Side-chain substitutions in an antibody against toxin RelE2

The target was the bacterial toxin RelE2: MLPIVWLASASRNLADIVGFIAQDNPAAARKLKTQIEASVLPTAEHPYVFRPGRVAGTRELVAHPNYIVVYRVTARAIEVLRVLHARQQYP

The starting binder was an antibody Fv: VH: QITLKESGPTLVKPTQTLTLTCTFSGFSLDDSDIKLSWIRQPPGKALEWLASINNADNKNYNPSLKSRLTVTKDTSKNQVVLTMTNMDPVDTATYYCARYAPPFKSYWGQGTLVTVSS VL: DIQMTQSPSSLSTSVGDRVTITCRASQDIFTFLAWYQQKPGKAPKLLIYDASTLESGVASRFSGSGSGTDFTFTISSLQPEDVATYFCQQIFRYPWTFGQGTKLEIK

Modelled complex:
Amino acid sequence: MLPIVWLASASRNLADIVGFIAQDNPAAARKLKTQIEASVLPTAEHPYVFRPGRVAGTRELVAHPNYIVVYRVTARAIEVLRVLHARQQYP
Amino acid sequence: QITLKESGPTLVKPTQTLTLTCTFSGFSLDDSDIKLSWIRQPPGKALEWLASINNADNKNYNPSLKSRLTVTKDTSKNQVVLTMTNMDPVDTATYYCARYAPPFKSYWGQGTLVTVSS
Amino acid sequence: DIQMTQSPSSLSTSVGDRVTITCRASQDIFTFLAWYQQKPGKAPKLLIYDASTLESGVASRFSGSGSGTDFTFTISSLQPEDVATYFCQQIFRYPWTFGQGTKLEIK
């Protein structure tokens, strides 16, 4: 069971999304934050259960209809790399 | 393709109420985390944010103008409407509607000049 | 309210020069800052959002940096079509506020 590590980039992505929504609805923002954070928990036991990401070596999961999470599996951890709006282009 | 277009009167007399409509396409206000905003620019001056409305009908107003502003939406028509009461010549400006979405992207209409004079 | 102080108010420089414009927020706005270009008679055009992310279709000579209260906008090599007024905007807290603008000209 691998530990889940949120990189600074992903933590900033989540904080920014939550902050945008909290300007209008703090309760909805808190709910979204909890939902996205919970969405990555299955990767600890099932690192490869979600689809491959658009960048080689990464995976992505749908945390919410409007948001995806990009992560990678290392020998030591599940590293959460990005949280993106579903229509946001990447890499 | 996202588009936004402002429409309404171009000339308004002092004390009258201004009603502006933003008609948009390429997105739905109800199915994303977006805000539709009204922003104005007096000739030669800085931009001033007026109001925003989101998909859940949460509304926010510039506190210096709050008593004069109302923003509403009609999602069946893809429209957002701004009403501004008691117009004064100092309210002469180009009025824009703009779409804001996470992570803080904006898309702007072309704007409409509203002149307030007798 | 959060005040955005933009400097300089105007700038005249040569084609090919590096241009730097700054915005300072009166309070921490994290990265909730955008940069716009506006030409006479036109709507503002978004160049940069989230302080440093280049909008799709915007030339790579434009860039932004900073977080917190101090932000910088740079044109790496000024082109003739870059003559415009440039604004910053904070979207961290209502009321959203804009810088007063920097008028950029070619001498």

The site centered on a helical stretch of RelE2 bearing Asp16, Ile17, Phe20, Ile21, Gln23 and Asp24, bordered by Tyr67 and His85 in strands and Gln88 in a loop. Antibody residues are marked heavy or light and numbered sequentially along each chain; unmarked residues belong to the target. All structures and binding effects were computed estimates that would need confirming by experiment.

1. The first design changed heavy Pro102 to Phe in CDR-H3, where the proline rested against Phe20. The substitution was expected to leave binding about as it was. The new ring met Asp16 and Ile17 instead, perhaps an even trade, and the starting design remained the running best.

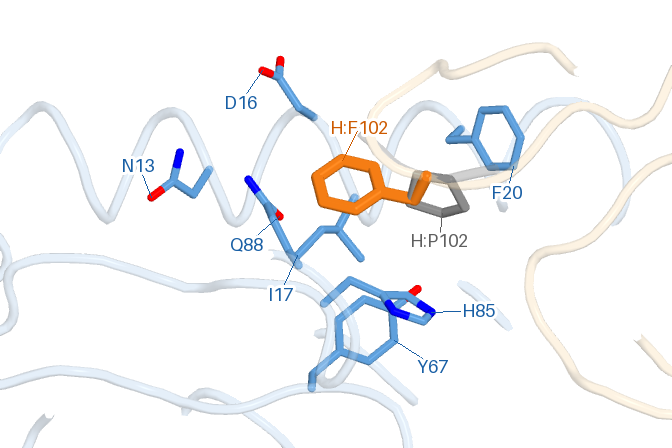
Heavy Pro102 to Phe near Asp16, Ile17 and Phe20, with the old side chain gray, the new one orange and target residues blue. Here and below, any dashes link polar atoms that lie close in one sampled model; a bond that most other predictions lack is treated as absent in the text.

2. Heavy Phe104 to Tyr added a hydroxyl to a CDR-H3 ring that lay against Asp16 and Phe20. Per the model, binding moved downward from the running best. No reliable pose emerged, so the structural cause remained uncertain.

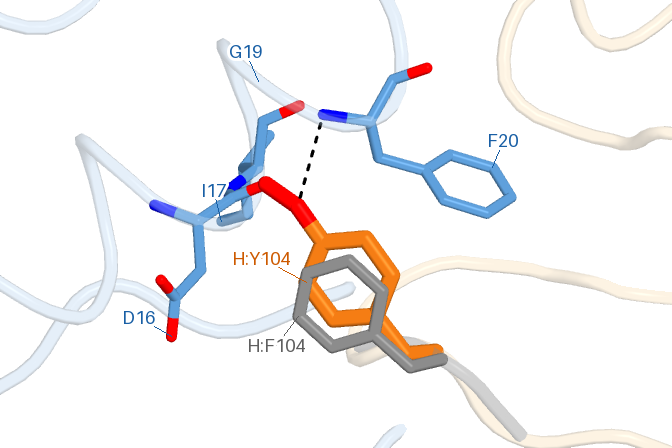
Heavy Phe104 to Tyr, beside Asp16 and Phe20.

3. Light Phe30 to Arg replaced a CDR-L1 residue that had no stable contact with the target. For this design, predicted binding was far higher, and it became the running best. The arginine formed a salt bridge with Asp16, and pairing with that negative charge probably explained the gain.

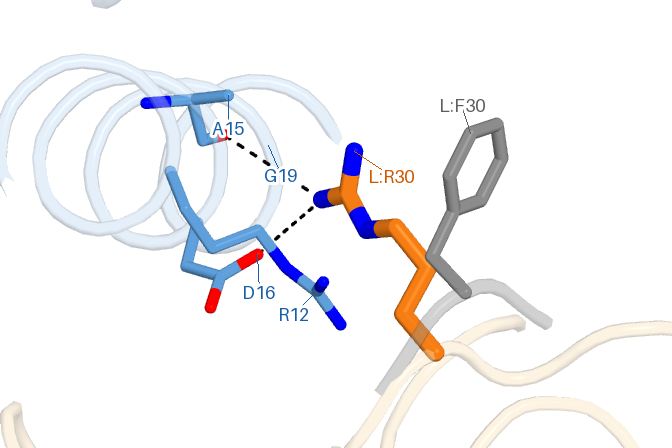
Light Phe30 to Arg, near Arg12 and Asp16.

4. Heavy Lys35 to Ile altered a CDR-H1 residue that touched Phe20 and Asp24, formed a salt bridge with the latter, and hydrogen-bonded to Gln23 and the Phe20 backbone. The design was predicted to underperform the running best by a wide margin. Isoleucine kept the packing but none of the polar bonds, suggesting that these were the lysine's main contribution.

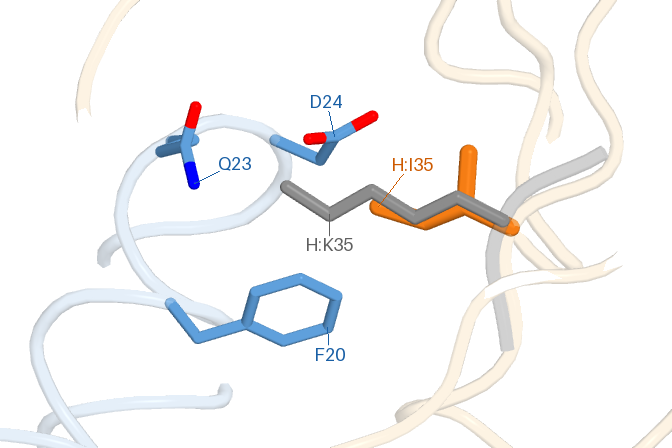
Heavy Lys35 to Ile, with Phe20, Gln23 and Asp24.

5. Heavy Asn58 to Thr changed a CDR-H2 residue lying against Asp24. The substitution was expected to weaken binding. Threonine still touched Asp24, but packing elsewhere on Ile17, Phe20 and Asp24 was lost, so the branched side chain may have shifted the overall fit.

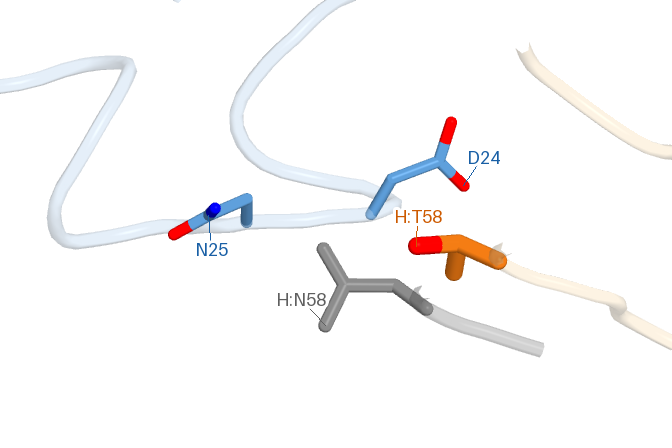
Heavy Asn58 to Thr, beside Asp24 and Asn25.

6. Light Ile91 to Tyr enlarged a CDR-L3 residue whose backbone hydrogen-bonded to Gln23. Modelled binding moved sharply downward. That bond survived, but the heavy chain lost contacts with Asp16, Gln23 and Gln88, as though the ring had displaced its neighbors.

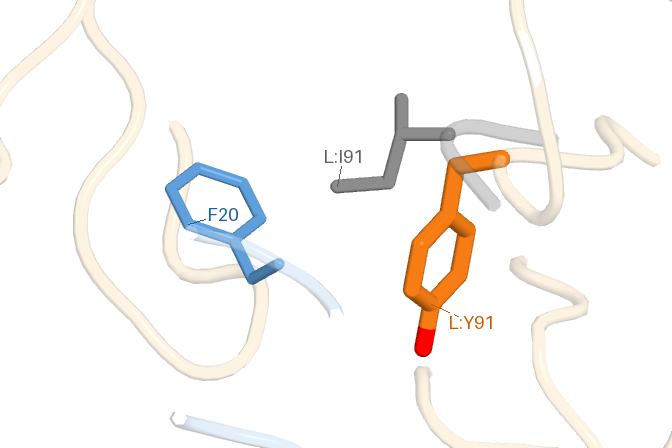
Light Ile91 to Tyr, next to Phe20.

7. This design combined heavy Tyr100 to Arg in CDR-H3 with light Tyr94 to Thr in CDR-L3. The heavy tyrosine only grazed Phe20, while the light one lay against Gln23 and Asp24 and hydrogen-bonded to Asp24. For the pair, predicted binding was far lower. Arginine settled against Phe20, but threonine lost Asp24 and hardly reached Gln23. That loss was a plausible cause, though the two effects were not separated.

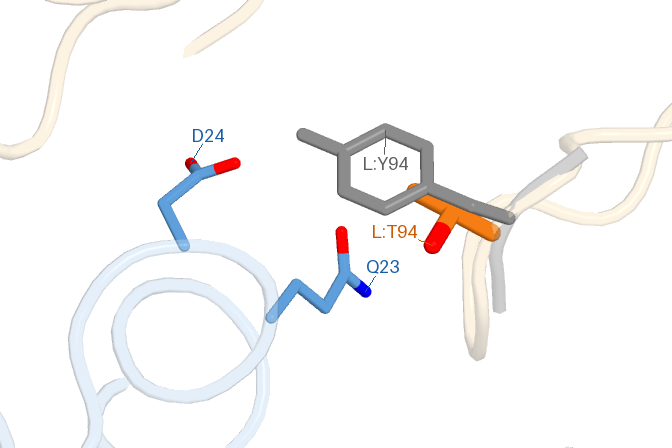
Light Tyr94 to Thr, with Gln23 and Asp24.

8. Heavy Lys35 to Arg came with light Phe92 to Leu in CDR-L3. The lysine had bonded to Phe20, Gln23 and Asp24, and the phenylalanine's backbone to Gln23. Against the running best, the pair was predicted to fall short. Arginine kept the salt bridge and reached the Ile21 backbone, but the hydrogen bonds from these positions to Phe20 and Gln23 disappeared. Conserving charge apparently did not preserve the network, although either substitution could have been responsible.

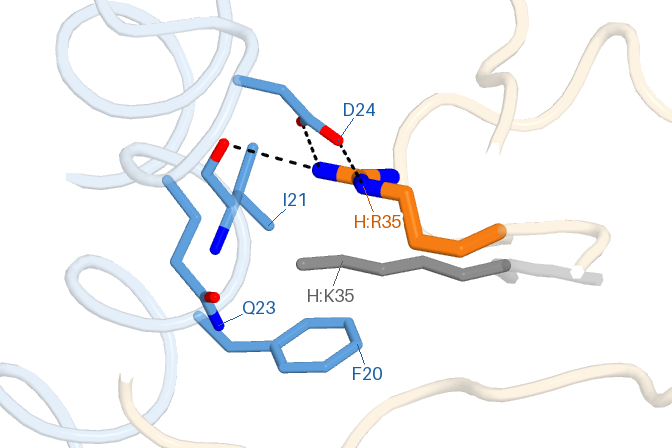
Heavy Lys35 to Arg, among Phe20, Ile21, Gln23 and Asp24.

9. Light Arg30 to Val and light Trp96 to Phe replaced the salt-bridge partner of Asp16 and a CDR-L3 residue hydrogen-bonded to Gln23. Together they were expected to weaken binding greatly. Valine made no lasting contact, and phenylalanine, lacking tryptophan's ring NH, merely leaned on Gln23. Either missing polar interaction could have mattered.

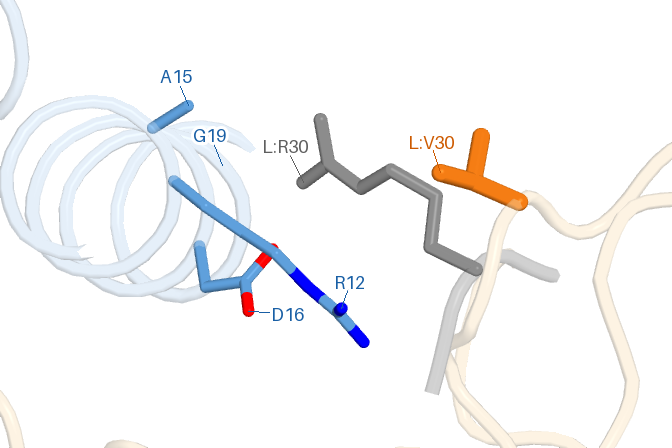
Light Arg30 to Val, near Arg12 and Asp16.

10. Light Phe92 to Trp enlarged a residue that held Gln23 through its backbone. Per the model, binding dropped far below the running best. The backbone bond persisted, but light Trp96 lost its bond to Gln23 and heavy Phe104 left Ile17, suggesting that the added bulk disturbed the fit.

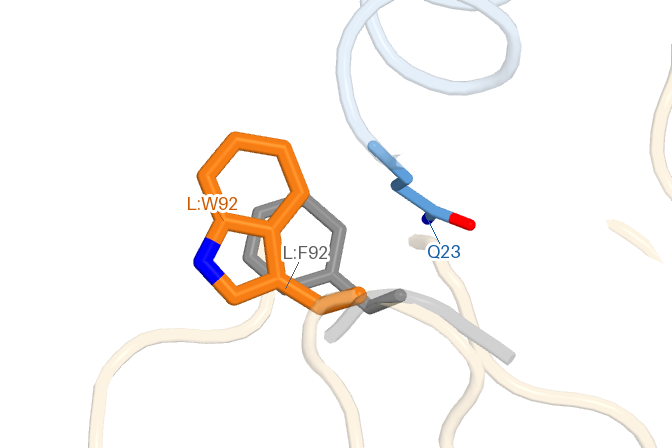
Light Phe92 to Trp, beside Gln23.

11. Light Tyr94 to Asn replaced the ring that covered Gln23 and Asp24 and hydrogen-bonded to the latter. For this substitution, computed binding was lower. Like threonine earlier, asparagine only brushed Gln23, so polarity without tyrosine's reach seemed insufficient.

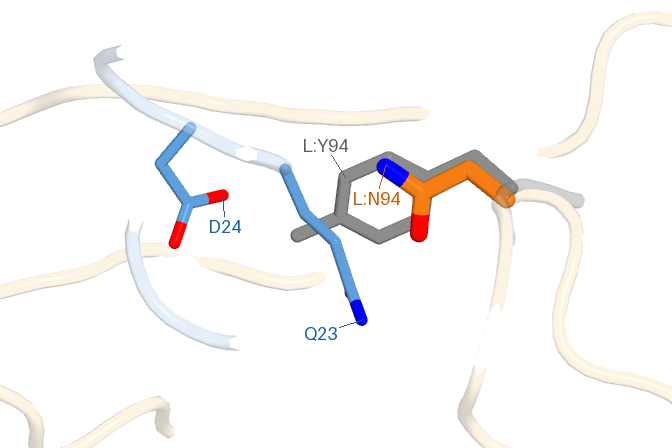
Light Tyr94 to Asn, with Gln23 and Asp24.

12. Light Arg30 to Lys exchanged the positive residue paired with Asp16 for another. The design was predicted to roughly match the running best, which retained arginine. Lysine formed the same salt bridge, implying that charge mattered more here than exact shape.

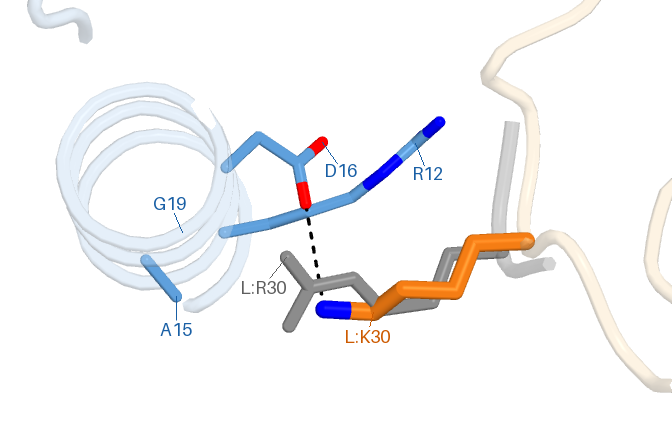
Light Arg30 to Lys, near Arg12 and Asp16.

13. Heavy Pro102 to Trp and heavy Phe104 to Leu were made together in CDR-H3. In the running best, the proline touched Phe20 and His85, and the phenylalanine touched Asp16, Ile17 and Phe20. The pair was expected to improve binding, and both were carried forward. Tryptophan spread across Asp16, Ile17, Phe20, Tyr67 and His85, leucine kept only Phe20, and light Asp50 no longer sat close to Asp16. Broader packing or reduced repulsion may have helped, but neither substitution could be credited alone.

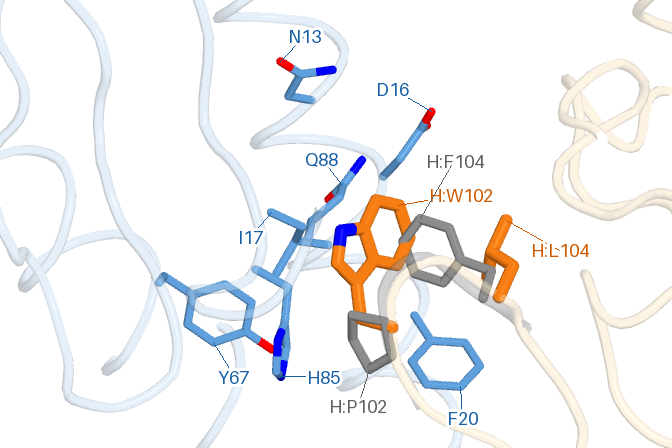
Heavy Pro102 to Trp and heavy Phe104 to Leu, among Asp16, Ile17, Phe20, Tyr67 and His85.

14. Light Trp96 to Gln put a flexible amide in place of the ring that hydrogen-bonded to Gln23. Modelled binding moved downward. Glutamine found no stable partner on the target, and heavy Lys35 lost its bond to the Phe20 backbone and its packing on Asp24. The ring may therefore have also supported its neighbors.

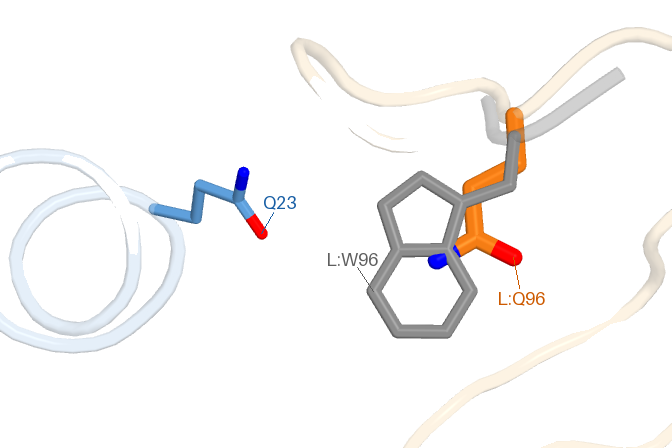
Light Trp96 to Gln, beside Gln23.

15. Heavy Trp102 to Asn shrank the side chain spanning Asp16, Ile17, Phe20, Tyr67 and His85. For this design, predicted binding was higher, making it the running best. Asparagine still touched Phe20 and Tyr67, and it hydrogen-bonded to Tyr67 and the Ile17 backbone. Well-placed polar bonds seemed worth more than bulk, consistent with the neutral result for phenylalanine here.

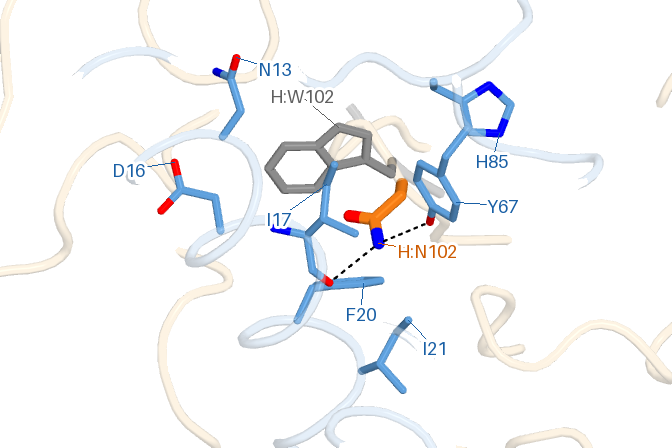
Heavy Trp102 to Asn, with Ile17, Phe20 and Tyr67.

16. Light Ile91 to Tyr was tried on this background, where the isoleucine lay against Phe20 as well as bonding to Gln23 through its backbone. The design was predicted to trail the running best by a large margin. Tyrosine kept the backbone bond but lost Phe20, and heavy Asn102 lost its bond to Ile17. Again the ring appeared too large for the position.

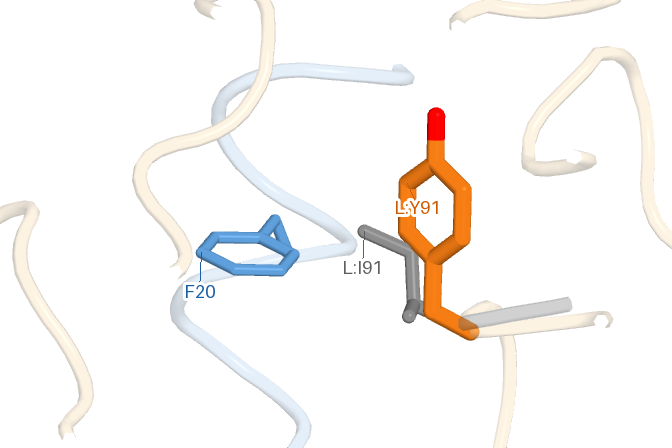
Light Ile91 to Tyr, next to Phe20.

The best overall was design 15, predicted to bind far better than the start. It carried light Phe30 to Arg, heavy Pro102 to Asn and heavy Phe104 to Leu.

Its sequence was: VH: QITLKESGPTLVKPTQTLTLTCTFSGFSLDDSDIKLSWIRQPPGKALEWLASINNADNKNYNPSLKSRLTVTKDTSKNQVVLTMTNMDPVDTATYYCARYANPLKSYWGQGTLVTVSS VL: DIQMTQSPSSLSTSVGDRVTITCRASQDIRTFLAWYQQKPGKAPKLLIYDASTLESGVASRFSGSGSGTDFTFTISSLQPEDVATYFCQQIFRYPWTFGQGTKLEIK

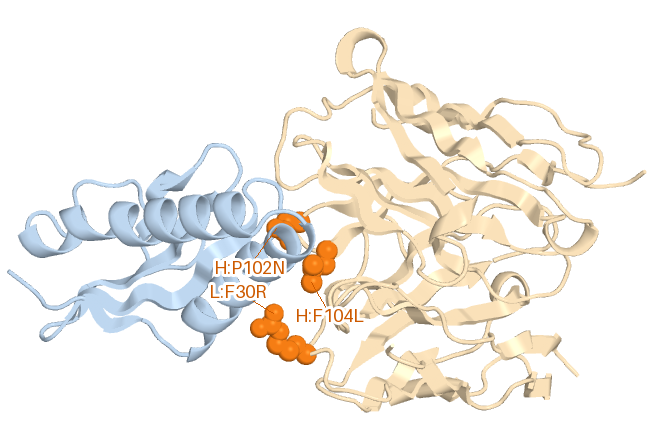
The final complex, with the target pale blue, the binder pale orange and side chains that differ from the start as orange spheres.

Against RelE2, the predictions favored a binder that packed around Phe20 while supplying partners for the polar groups nearby. Asp16 was best served by a positive residue at light 30, either arginine or lysine. Gln23 and Asp24 were best served by lysine at heavy 35, tyrosine at light 94 and tryptophan at light 96, with asparagine preferred to threonine at heavy 58. At heavy 102, a small amide able to bond to Tyr67 and the Ile17 backbone did best, alongside leucine at heavy 104, which was never tested alone. The predictions argued against larger side chains at light 91 and 92, against removing the polar bonds to Gln23 and Asp24, and, less certainly, against tyrosine at heavy 104.